Student: The target is an exonuclease domain-containing protein from Euteleostomi: MILRILAGKVVVGHAIYNDFKALKYFHPKELTRDTSKIPLLNRRGGFPENVAISLKRLVKELLHKDIQVGKSGHSSVEDARATMELYKVVEAEWEQHLLLNPEQE

The starting nanobody, numbered sequentially along its chain, is: QVKLEESGGGLVQAGGSLRLSCAASERLRNVTKMAWFRQAPGAEREFVAVIYEKGDIAYYADSVKGRFTISRDNAKVTVYLQMNNLKREDTAVYFCAVKASENPRNPKRKKLYWGQGTQVTVSS

Backbone model:
């Protein structure tokens, strides 16, 4: 069921490799948008481009929001929504980048 | 050699609409992405929109979002751009681009093919 739901979909997530590994699932790289691995997001936040930065820190710098606040810890819905908002900051530029660059195995 | 041919450009008043089409001269295989770019005189080429092979996933430049709609016909290897509510700033040569296999025997090797462009002029 999960494989059918995700087939052909662009999936946006933060450090999503870990989630896919836990599910024993592989999603095509061309359809994956991992906000922990997009150098443009790091640059816009003033972070080193080659370092994985936490979702909380990226959201703070780029969206001016605090997430994962208080005693309850993390909410997966809050995190998913913040990740989608974060991606939209660079969406047009990053999608253009992916279109223009060769993809070979 | 594959050639892409745009059509549907022309002169239109601000607030008007045009529909661009782009078709390949030969059948392309393993088409993954189809896109539109534009270039105003003296400016750099600018991304407009991209649509993925299934037709369900499209991305737009902020400047055209809500006004332009990209669509495709996989059977004809044809991409369309519906341009509504046109503004003077939309005046440019519009180019289609298609990412597809260069050789059917080598489906993992993709190339981006470009059209020659079609002029869109929006008058006030």
């Amino acid at each position: 069921m999960i494989l059918r739901i995700l087939a052909g979909k662009v999936v946006v997530g933060h450090a999503i490799y870990n989630d896919f590994k836990a599910l024993k699932y592989f999603h095509p790289k061309e359809l994956t948008r991992d906000t922990s691995k997009i150098p443009l997001l790091n640059r816009r936040g003033g972070f080193p481009e080659n370092v994985a930065i936490s979702l909380k820190r990226l959201v703070k710098e780029l969206l001016h929001k605090d997430i994962q606040v208080g005693k309850s810890g993390h909410s997966s819905v809050e995190d998913a929504r913040a990740t989608m908002e974060l991606y939209k900051v660079v969406e047009a530029e990053w999608e253009q980048h992916l279109l223009l660059n060769p993809e070979q195995e | 050699q594959v050639k892409l041919e745009e059509s549907g450009g022309g002169l239109v008043q601000a607030g008007g609409s045009l529909r661009l089409s782009c078709a390949a001269s030969e059948r392309l295989r393993n088409v993954t992405k189809m896109a539109w770019f534009r270039q105003a005189p003296g400016a750099e080429r600018e991304f407009v929109a991209v649509i993925y092979e299934k037709g369900d996933i499209a991305y737009y430049a902020d400047s055209v979002k809500g006004r332009f709609t990209i669509s495709r016909d996989n059977a004809k290897v044809t991409v369309y751009l519906q341009m509504n509510n046109l503004k003077r700033e939309d005046t440019a040569v519009y180019f289609c681009a298609v990412k597809a296999s260069e050789n059917p025997r080598n489906p993992k090797r993709k190339k981006l093919y470009w059209g020659q462009g079609t002029q869109v002029t929006v008058s006030s």

All structures and effects on binding here are computed predictions, not laboratory measurements.

What happens in the first round, when the binder's Tyr52 in CDR2 changes to Val?

Tutor: The modelled interaction gets stronger, making this the incumbent. Tyr52 lies against the target's Leu31 and hydrogen-bonds to its Arg33 and Glu95. Valine gives up those bonds and only grazes the target, while the binder's Glu53 settles against Leu31. Perhaps a smaller side chain lets the loop sit more comfortably.

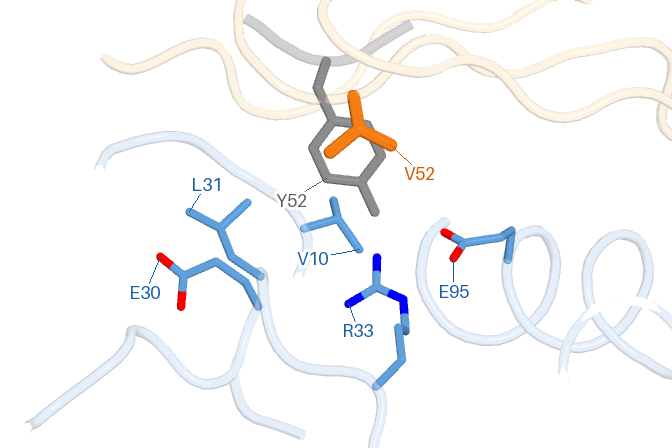
Binder Tyr52 to Val near target Leu31, Arg33 and Glu95, with the old side chain gray, the new one orange and target residues blue. These views use one predicted model apiece and draw its polar contacts as dashes; the text counts only contacts that most of the models share.

Student: What about Gly55 to Ala in CDR2, with Lys108 to Arg and Leu112 to Val in CDR3?

Tutor: By the model, this design is more likely to bind, and all three changes carry forward. Ala55 meets the target's Lys9, where glycine has no lasting contact. Arg108 holds nothing steadily, and Val112 loosens leucine's grip on target Leu99 and Leu100. The binder's Lys54 also replaces Glu53 against target Leu31. No single change can take the credit.

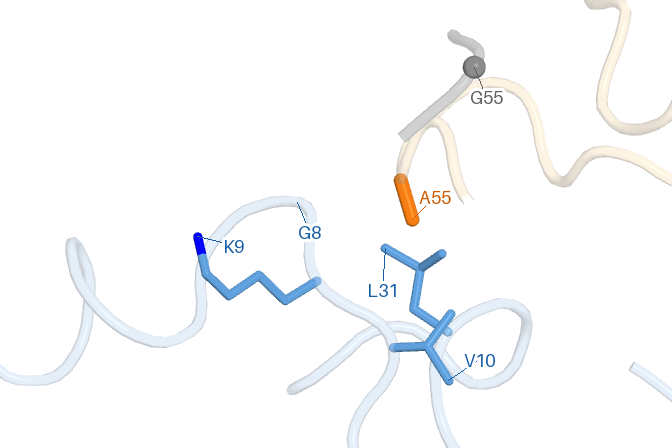
Binder Gly55 to Ala near target Lys9 and Val10, with the old binder laid onto the new pose.

Student: And Ala35 to Leu in CDR1, with Lys99 to Arg in CDR3?

Tutor: Binding becomes much less likely by the model, which cannot place the variant reliably. In the incumbent, Ala35 brushes the target's Leu99, and Lys99 hydrogen-bonds to the backbone of target Leu98, Leu99 and Asn101. Both replacements are larger and may crowd this helix end.

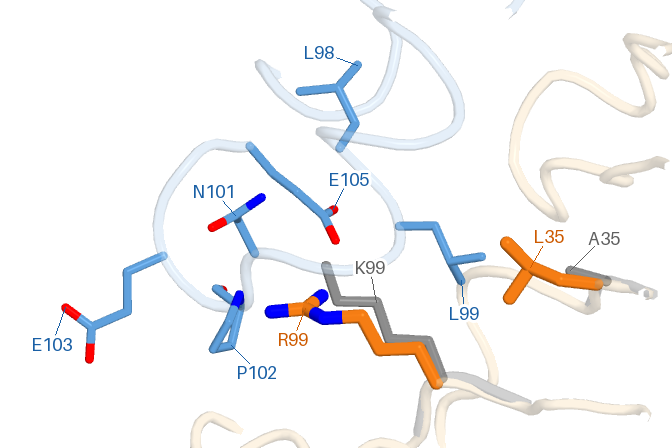
Binder Ala35 to Leu and Lys99 to Arg, laid onto the earlier pose near target Leu98, Leu99 and Asn101.

Student: How does Tyr59 to Thr in CDR2 fare?

Tutor: The modelled interaction weakens, so tyrosine stays. Its ring rests on the target's Glu91 and Glu95. Threonine keeps those contacts, reaches Ala92 and hydrogen-bonds to Glu91, but the binder's Lys54 leaves target Leu31. A broad ring may support the pose better than an extra hydrogen bond does.

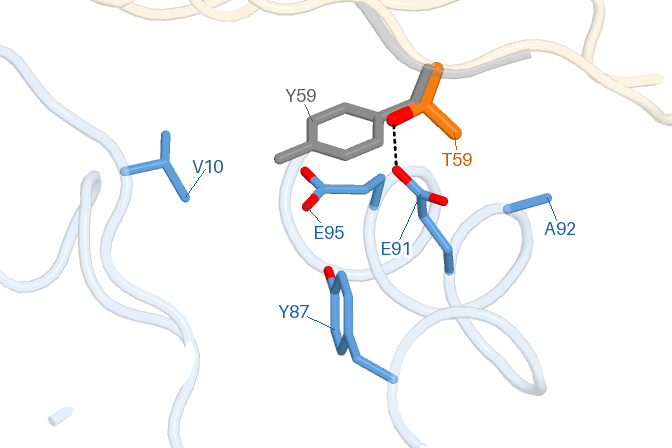
Binder Tyr59 to Thr beside target Glu91, Ala92 and Glu95.

Student: Suppose Thr32 changes to His in CDR1, with Val50 to Met and Tyr59 to Trp in CDR2.

Tutor: The modelled interaction gets far weaker, with no dependable placement. In the incumbent, Thr32 skims the target's Glu30, Val50 skims its Glu95 and Leu99, and Tyr59 covers its helix. All three replacements add bulk where room may be short, though their effects cannot be separated.

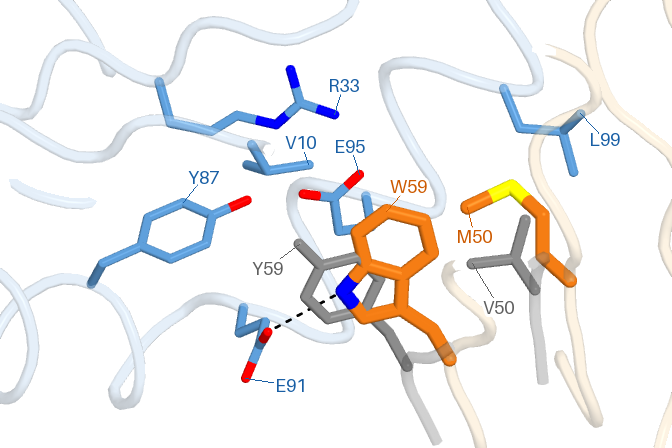
Binder Tyr59 to Trp and Val50 to Met near target Glu91, Glu95 and Leu99.

Student: What does Arg109 to Lys in CDR3 do?

Tutor: Predicted binding is essentially unchanged, and the incumbent stands. Neither side chain has a lasting contact with the target, and the positive charge is preserved.

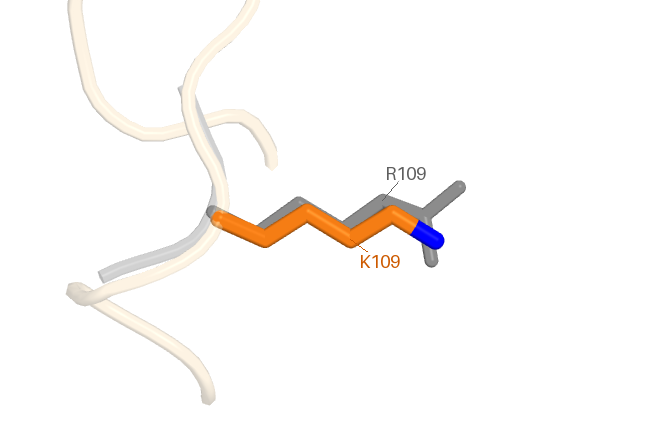
Binder Arg109 to Lys, with no target residue close enough to draw.

Student: How about Lys99 to Phe and Val112 to Ala, both in CDR3?

Tutor: This pair is much less likely to bind, by the model, and its position on the target is uncertain. Phenylalanine cannot make lysine's side-chain hydrogen bonds to the target backbone, and alanine trims a residue that only just reaches target Leu99. The ring may fit badly, the trimming may remove support, or both.

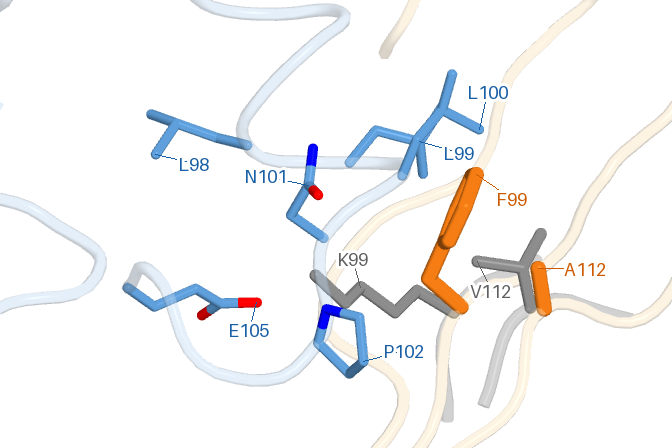
Binder Lys99 to Phe and Val112 to Ala, laid onto the earlier pose near target Leu99, Leu100 and Asn101.

Student: Next come Arg29 to Tyr and Lys33 to Gln in CDR1, with Val52 back to Tyr.

Tutor: The modelled interaction weakens sharply. Position 29 makes no steady contact either way. Gln33 removes a positive charge near the target's Arg33, and keeps target Leu99 but loses Leu98. Tyr52 regains its hydrogen bonds to target Arg33 and Glu95, while the binder's Lys54 loses Leu31. Relieving repulsion and adding bonds sound helpful, yet they do not rescue this combination.

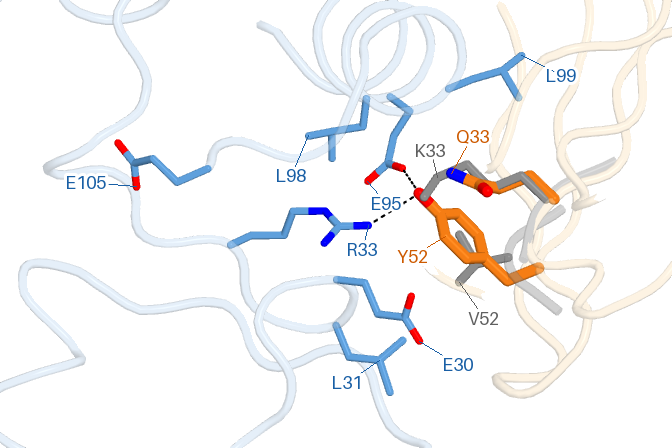
Binder Lys33 to Gln and Val52 to Tyr near target Arg33, Glu95, Leu98 and Leu99.

Student: What if Tyr59 changes to Phe?

Tutor: The modelled interaction holds about level, and the incumbent keeps tyrosine. Phenylalanine lies on the same target residues, Glu91 and Glu95. Together with the threonine result, this suggests the ring matters more than the hydroxyl.

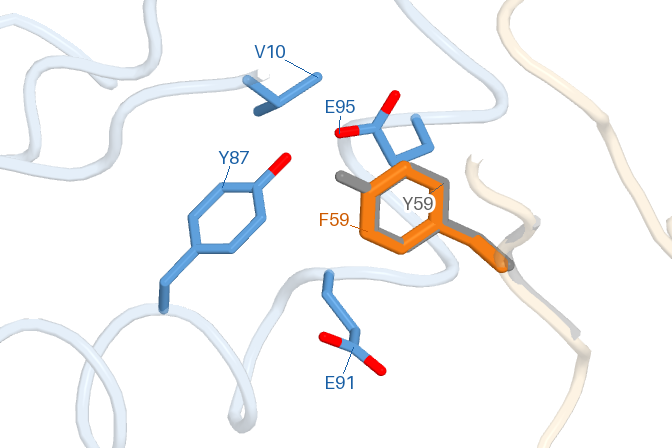
Binder Tyr59 to Phe beside target Glu91 and Glu95.

Student: And Val52 to Tyr with Pro107 to Leu in CDR3?

Tutor: The model makes binding far less likely. Tyr52 again bonds to the target's Arg33 and Glu95, and again the binder's Lys54 comes off Leu31. Binder Lys33 trades its packing against target Leu98 for a backbone hydrogen bond. Position 107 has no stable contact before or after. Tyrosine is suspect given the first round, though losing proline could also loosen CDR3.

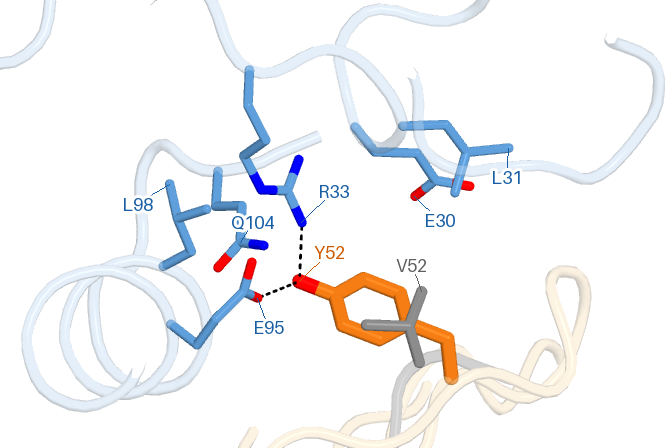
Binder Val52 to Tyr near target Leu31, Arg33 and Glu95.

Student: What comes of Val50 to Ile and Lys99 to Ile?

Tutor: A much weaker modelled interaction, without a trustworthy pose. Ile50 adds bulk beside the target's Glu95 and Leu99, while Ile99 gives up lysine's hydrogen bonds to the target backbone. Either might be responsible.

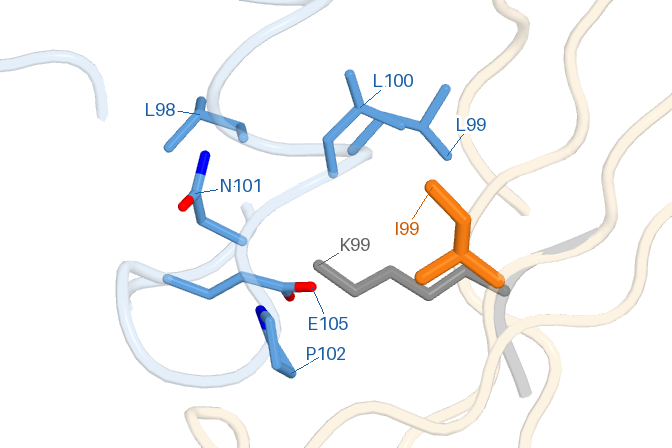
Binder Lys99 to Ile, laid onto the earlier pose near target Leu98, Leu99 and Asn101.

Student: What about Ile57 to Arg in CDR2, with Lys99 to Val?

Tutor: The modelled interaction strengthens, and this becomes the incumbent. Where isoleucine only grazes the target's Val10, arginine lies against it and forms a salt bridge with Glu91. Val99 trades the backbone bonds for nonpolar contact with target Leu99 and Pro102. The binder's Ala35 and Val50 close on Leu99 and its Lys110 reaches Pro102, though its Lys33 loses Leu98. So lysine's bonds are dispensable here, but the gain belongs to the pair.

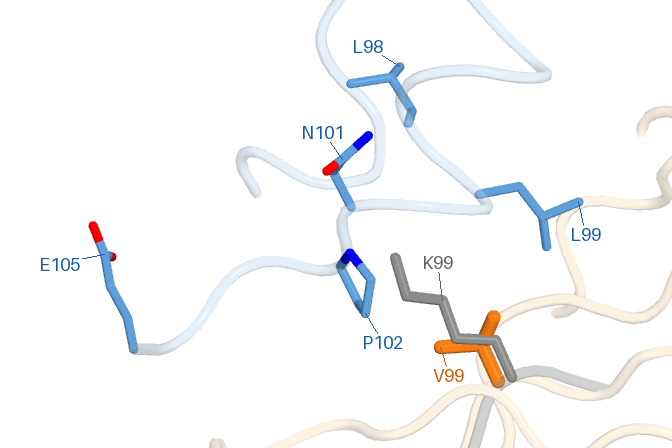
Binder Lys99 to Val near target Leu99 and Pro102.

Student: Does Lys33 to Met make a difference?

Tutor: By the model, binding is about as likely as before, so lysine remains. Methionine keeps the contact with target Leu99 and adds Leu98. The binder's Lys54 gains target Glu30, but its Val50 slips off Leu99. A long carbon chain seems to serve here with or without a charge.

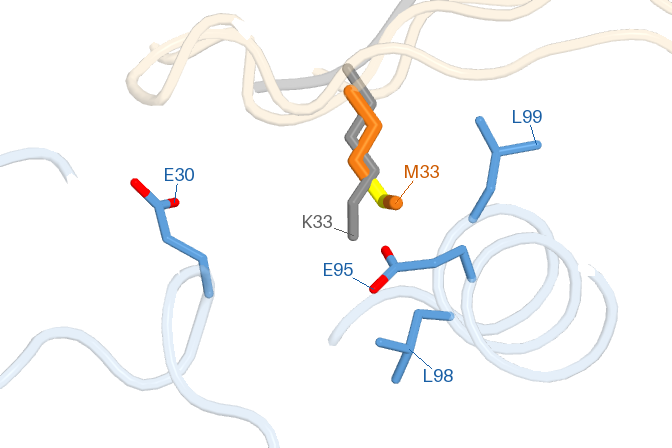
Binder Lys33 to Met near target Leu98 and Leu99.

Student: And Ala55 to His?

Tutor: The modelled interaction becomes far weaker, and no reliable pose emerges. Alanine sits against the target's Lys9. As this is the only change, the loss traces to histidine, whose ring is probably too large beside that target loop.

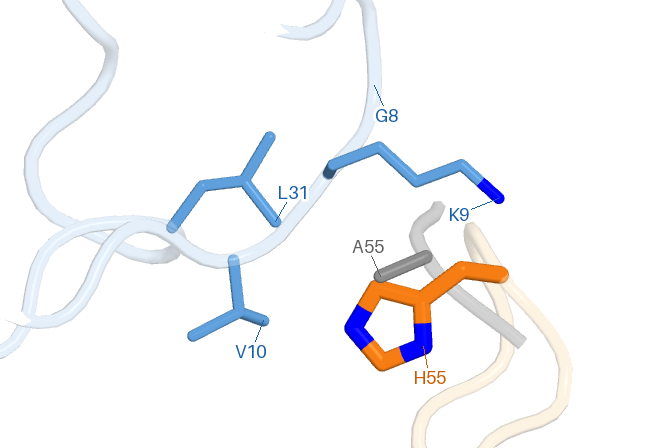
Binder Ala55 to His near target Gly8, Lys9 and Val10.

Student: How do Val52 to Tyr, Arg57 to Val and Val99 to Glu fare together?

Tutor: They leave the design much less likely to bind, by the model, with no convincing placement. Val57 cannot form the salt bridge to target Glu91, Glu99 brings charge to the nonpolar target Leu99 and Pro102, and Tyr52 restores bulk near target Leu31. Each could contribute.

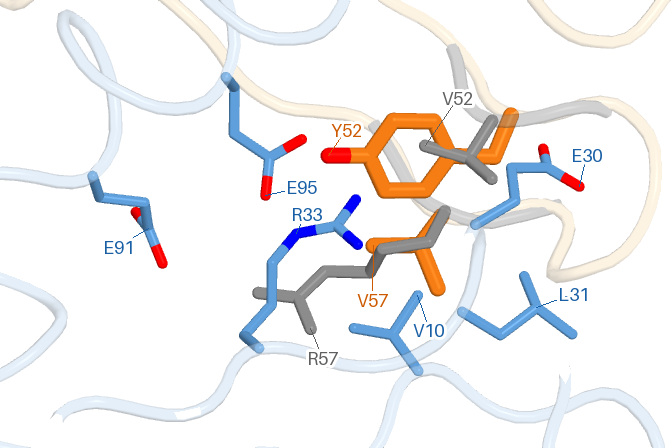
Binder Val52 to Tyr and Arg57 to Val, laid onto the earlier pose near target Val10, Leu31 and Glu91.

Student: What about Lys33 to Arg, Tyr59 to Met and Arg108 to Tyr?

Tutor: Here the modelled interaction weakens greatly, and the pose is unresolved. In the incumbent, these positions touch the target's Leu99, its Glu91 and Glu95, and its Glu105, respectively. The changes put a bulkier positive group near the target's own Arg33, remove a ring from its helix and take a positive charge away from Glu105. The cause cannot be singled out.

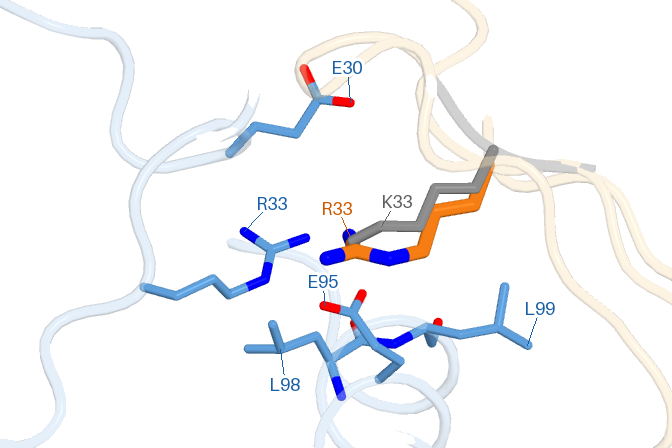
Binder Lys33 to Arg, laid onto the earlier pose near target Arg33, Leu98 and Leu99.

Student: And Lys54 to Tyr with Tyr59 to Phe, both in CDR2?

Tutor: The model rates this less likely to bind, so neither is kept. Lys54 rests on the target's Leu31, whereas tyrosine merely brushes Gly8, and the binder's Val50 loses target Leu99. Phe59 keeps its contacts and is neutral alone in an earlier incumbent, making position 54 the likelier cause.

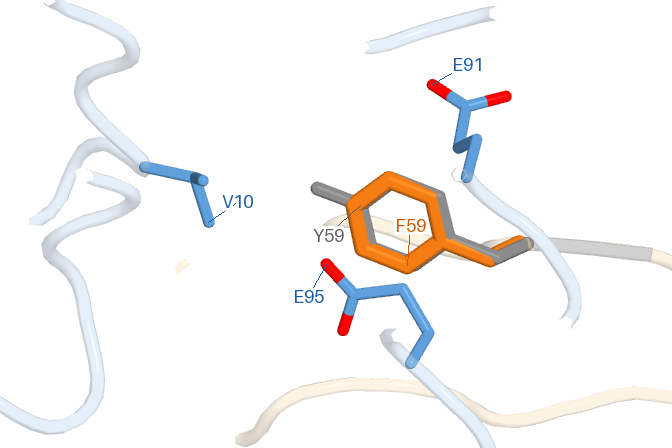
Binder Tyr59 to Phe near target Val10, Glu91 and Glu95.

Student: Which design comes out best overall?

Tutor: The incumbent carrying Val52, Ala55, Arg57, Val99, Arg108 and Val112: QVKLEESGGGLVQAGGSLRLSCAASERLRNVTKMAWFRQAPGAEREFVAVIVEKADRAYYADSVKGRFTISRDNAKVTVYLQMNNLKREDTAVYFCAVVASENPRNPRRKKVYWGQGTQVTVSS

By the model, it is far more likely to bind than the start, though the predicted interface is only moderately certain.

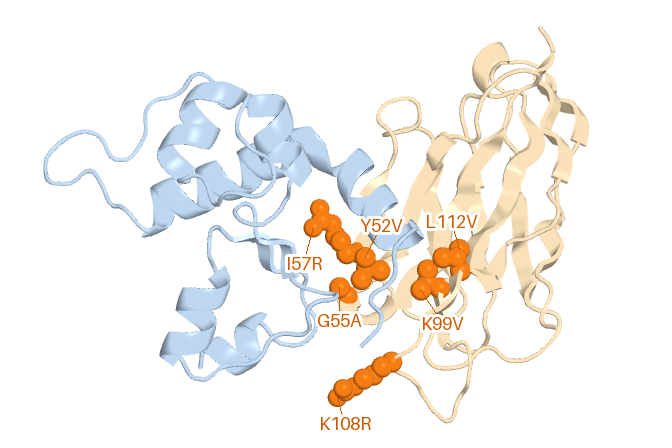
The whole final complex, with the target pale blue, the binder pale orange and side chains that differ from the start as orange spheres.

Student: What does this target want from a binder?

Tutor: The predictions favor nonpolar cover for its helix end and the following loop. Binder Ala35, Val50, Val99 and the chain of Lys33 or Met33 meet target Leu99. The framework's Phe37, Phe47 and Trp114, never varied, cover target Ala92, Gln96, Leu99 and Leu100 between them. Binder Val99, Lys110 and Val112 gather around target Pro102, with Arg108 against Glu105.

In CDR2, they favor Tyr or Phe at 59 over target Glu91 and Glu95, and a long positive side chain at 57 reaching Glu91, though arginine's gain is shared with Val99. They also favor compact residues at 52 and 55, and Lys54 against target Leu31.

They disfavor His55, Thr59 and Tyr52. On weaker evidence from combined changes, they also argue against Tyr54, extra bulk at 35, 50 or 99, and a negative charge at 99. Across these predictions, a good fit appears to matter more than added hydrogen bonds.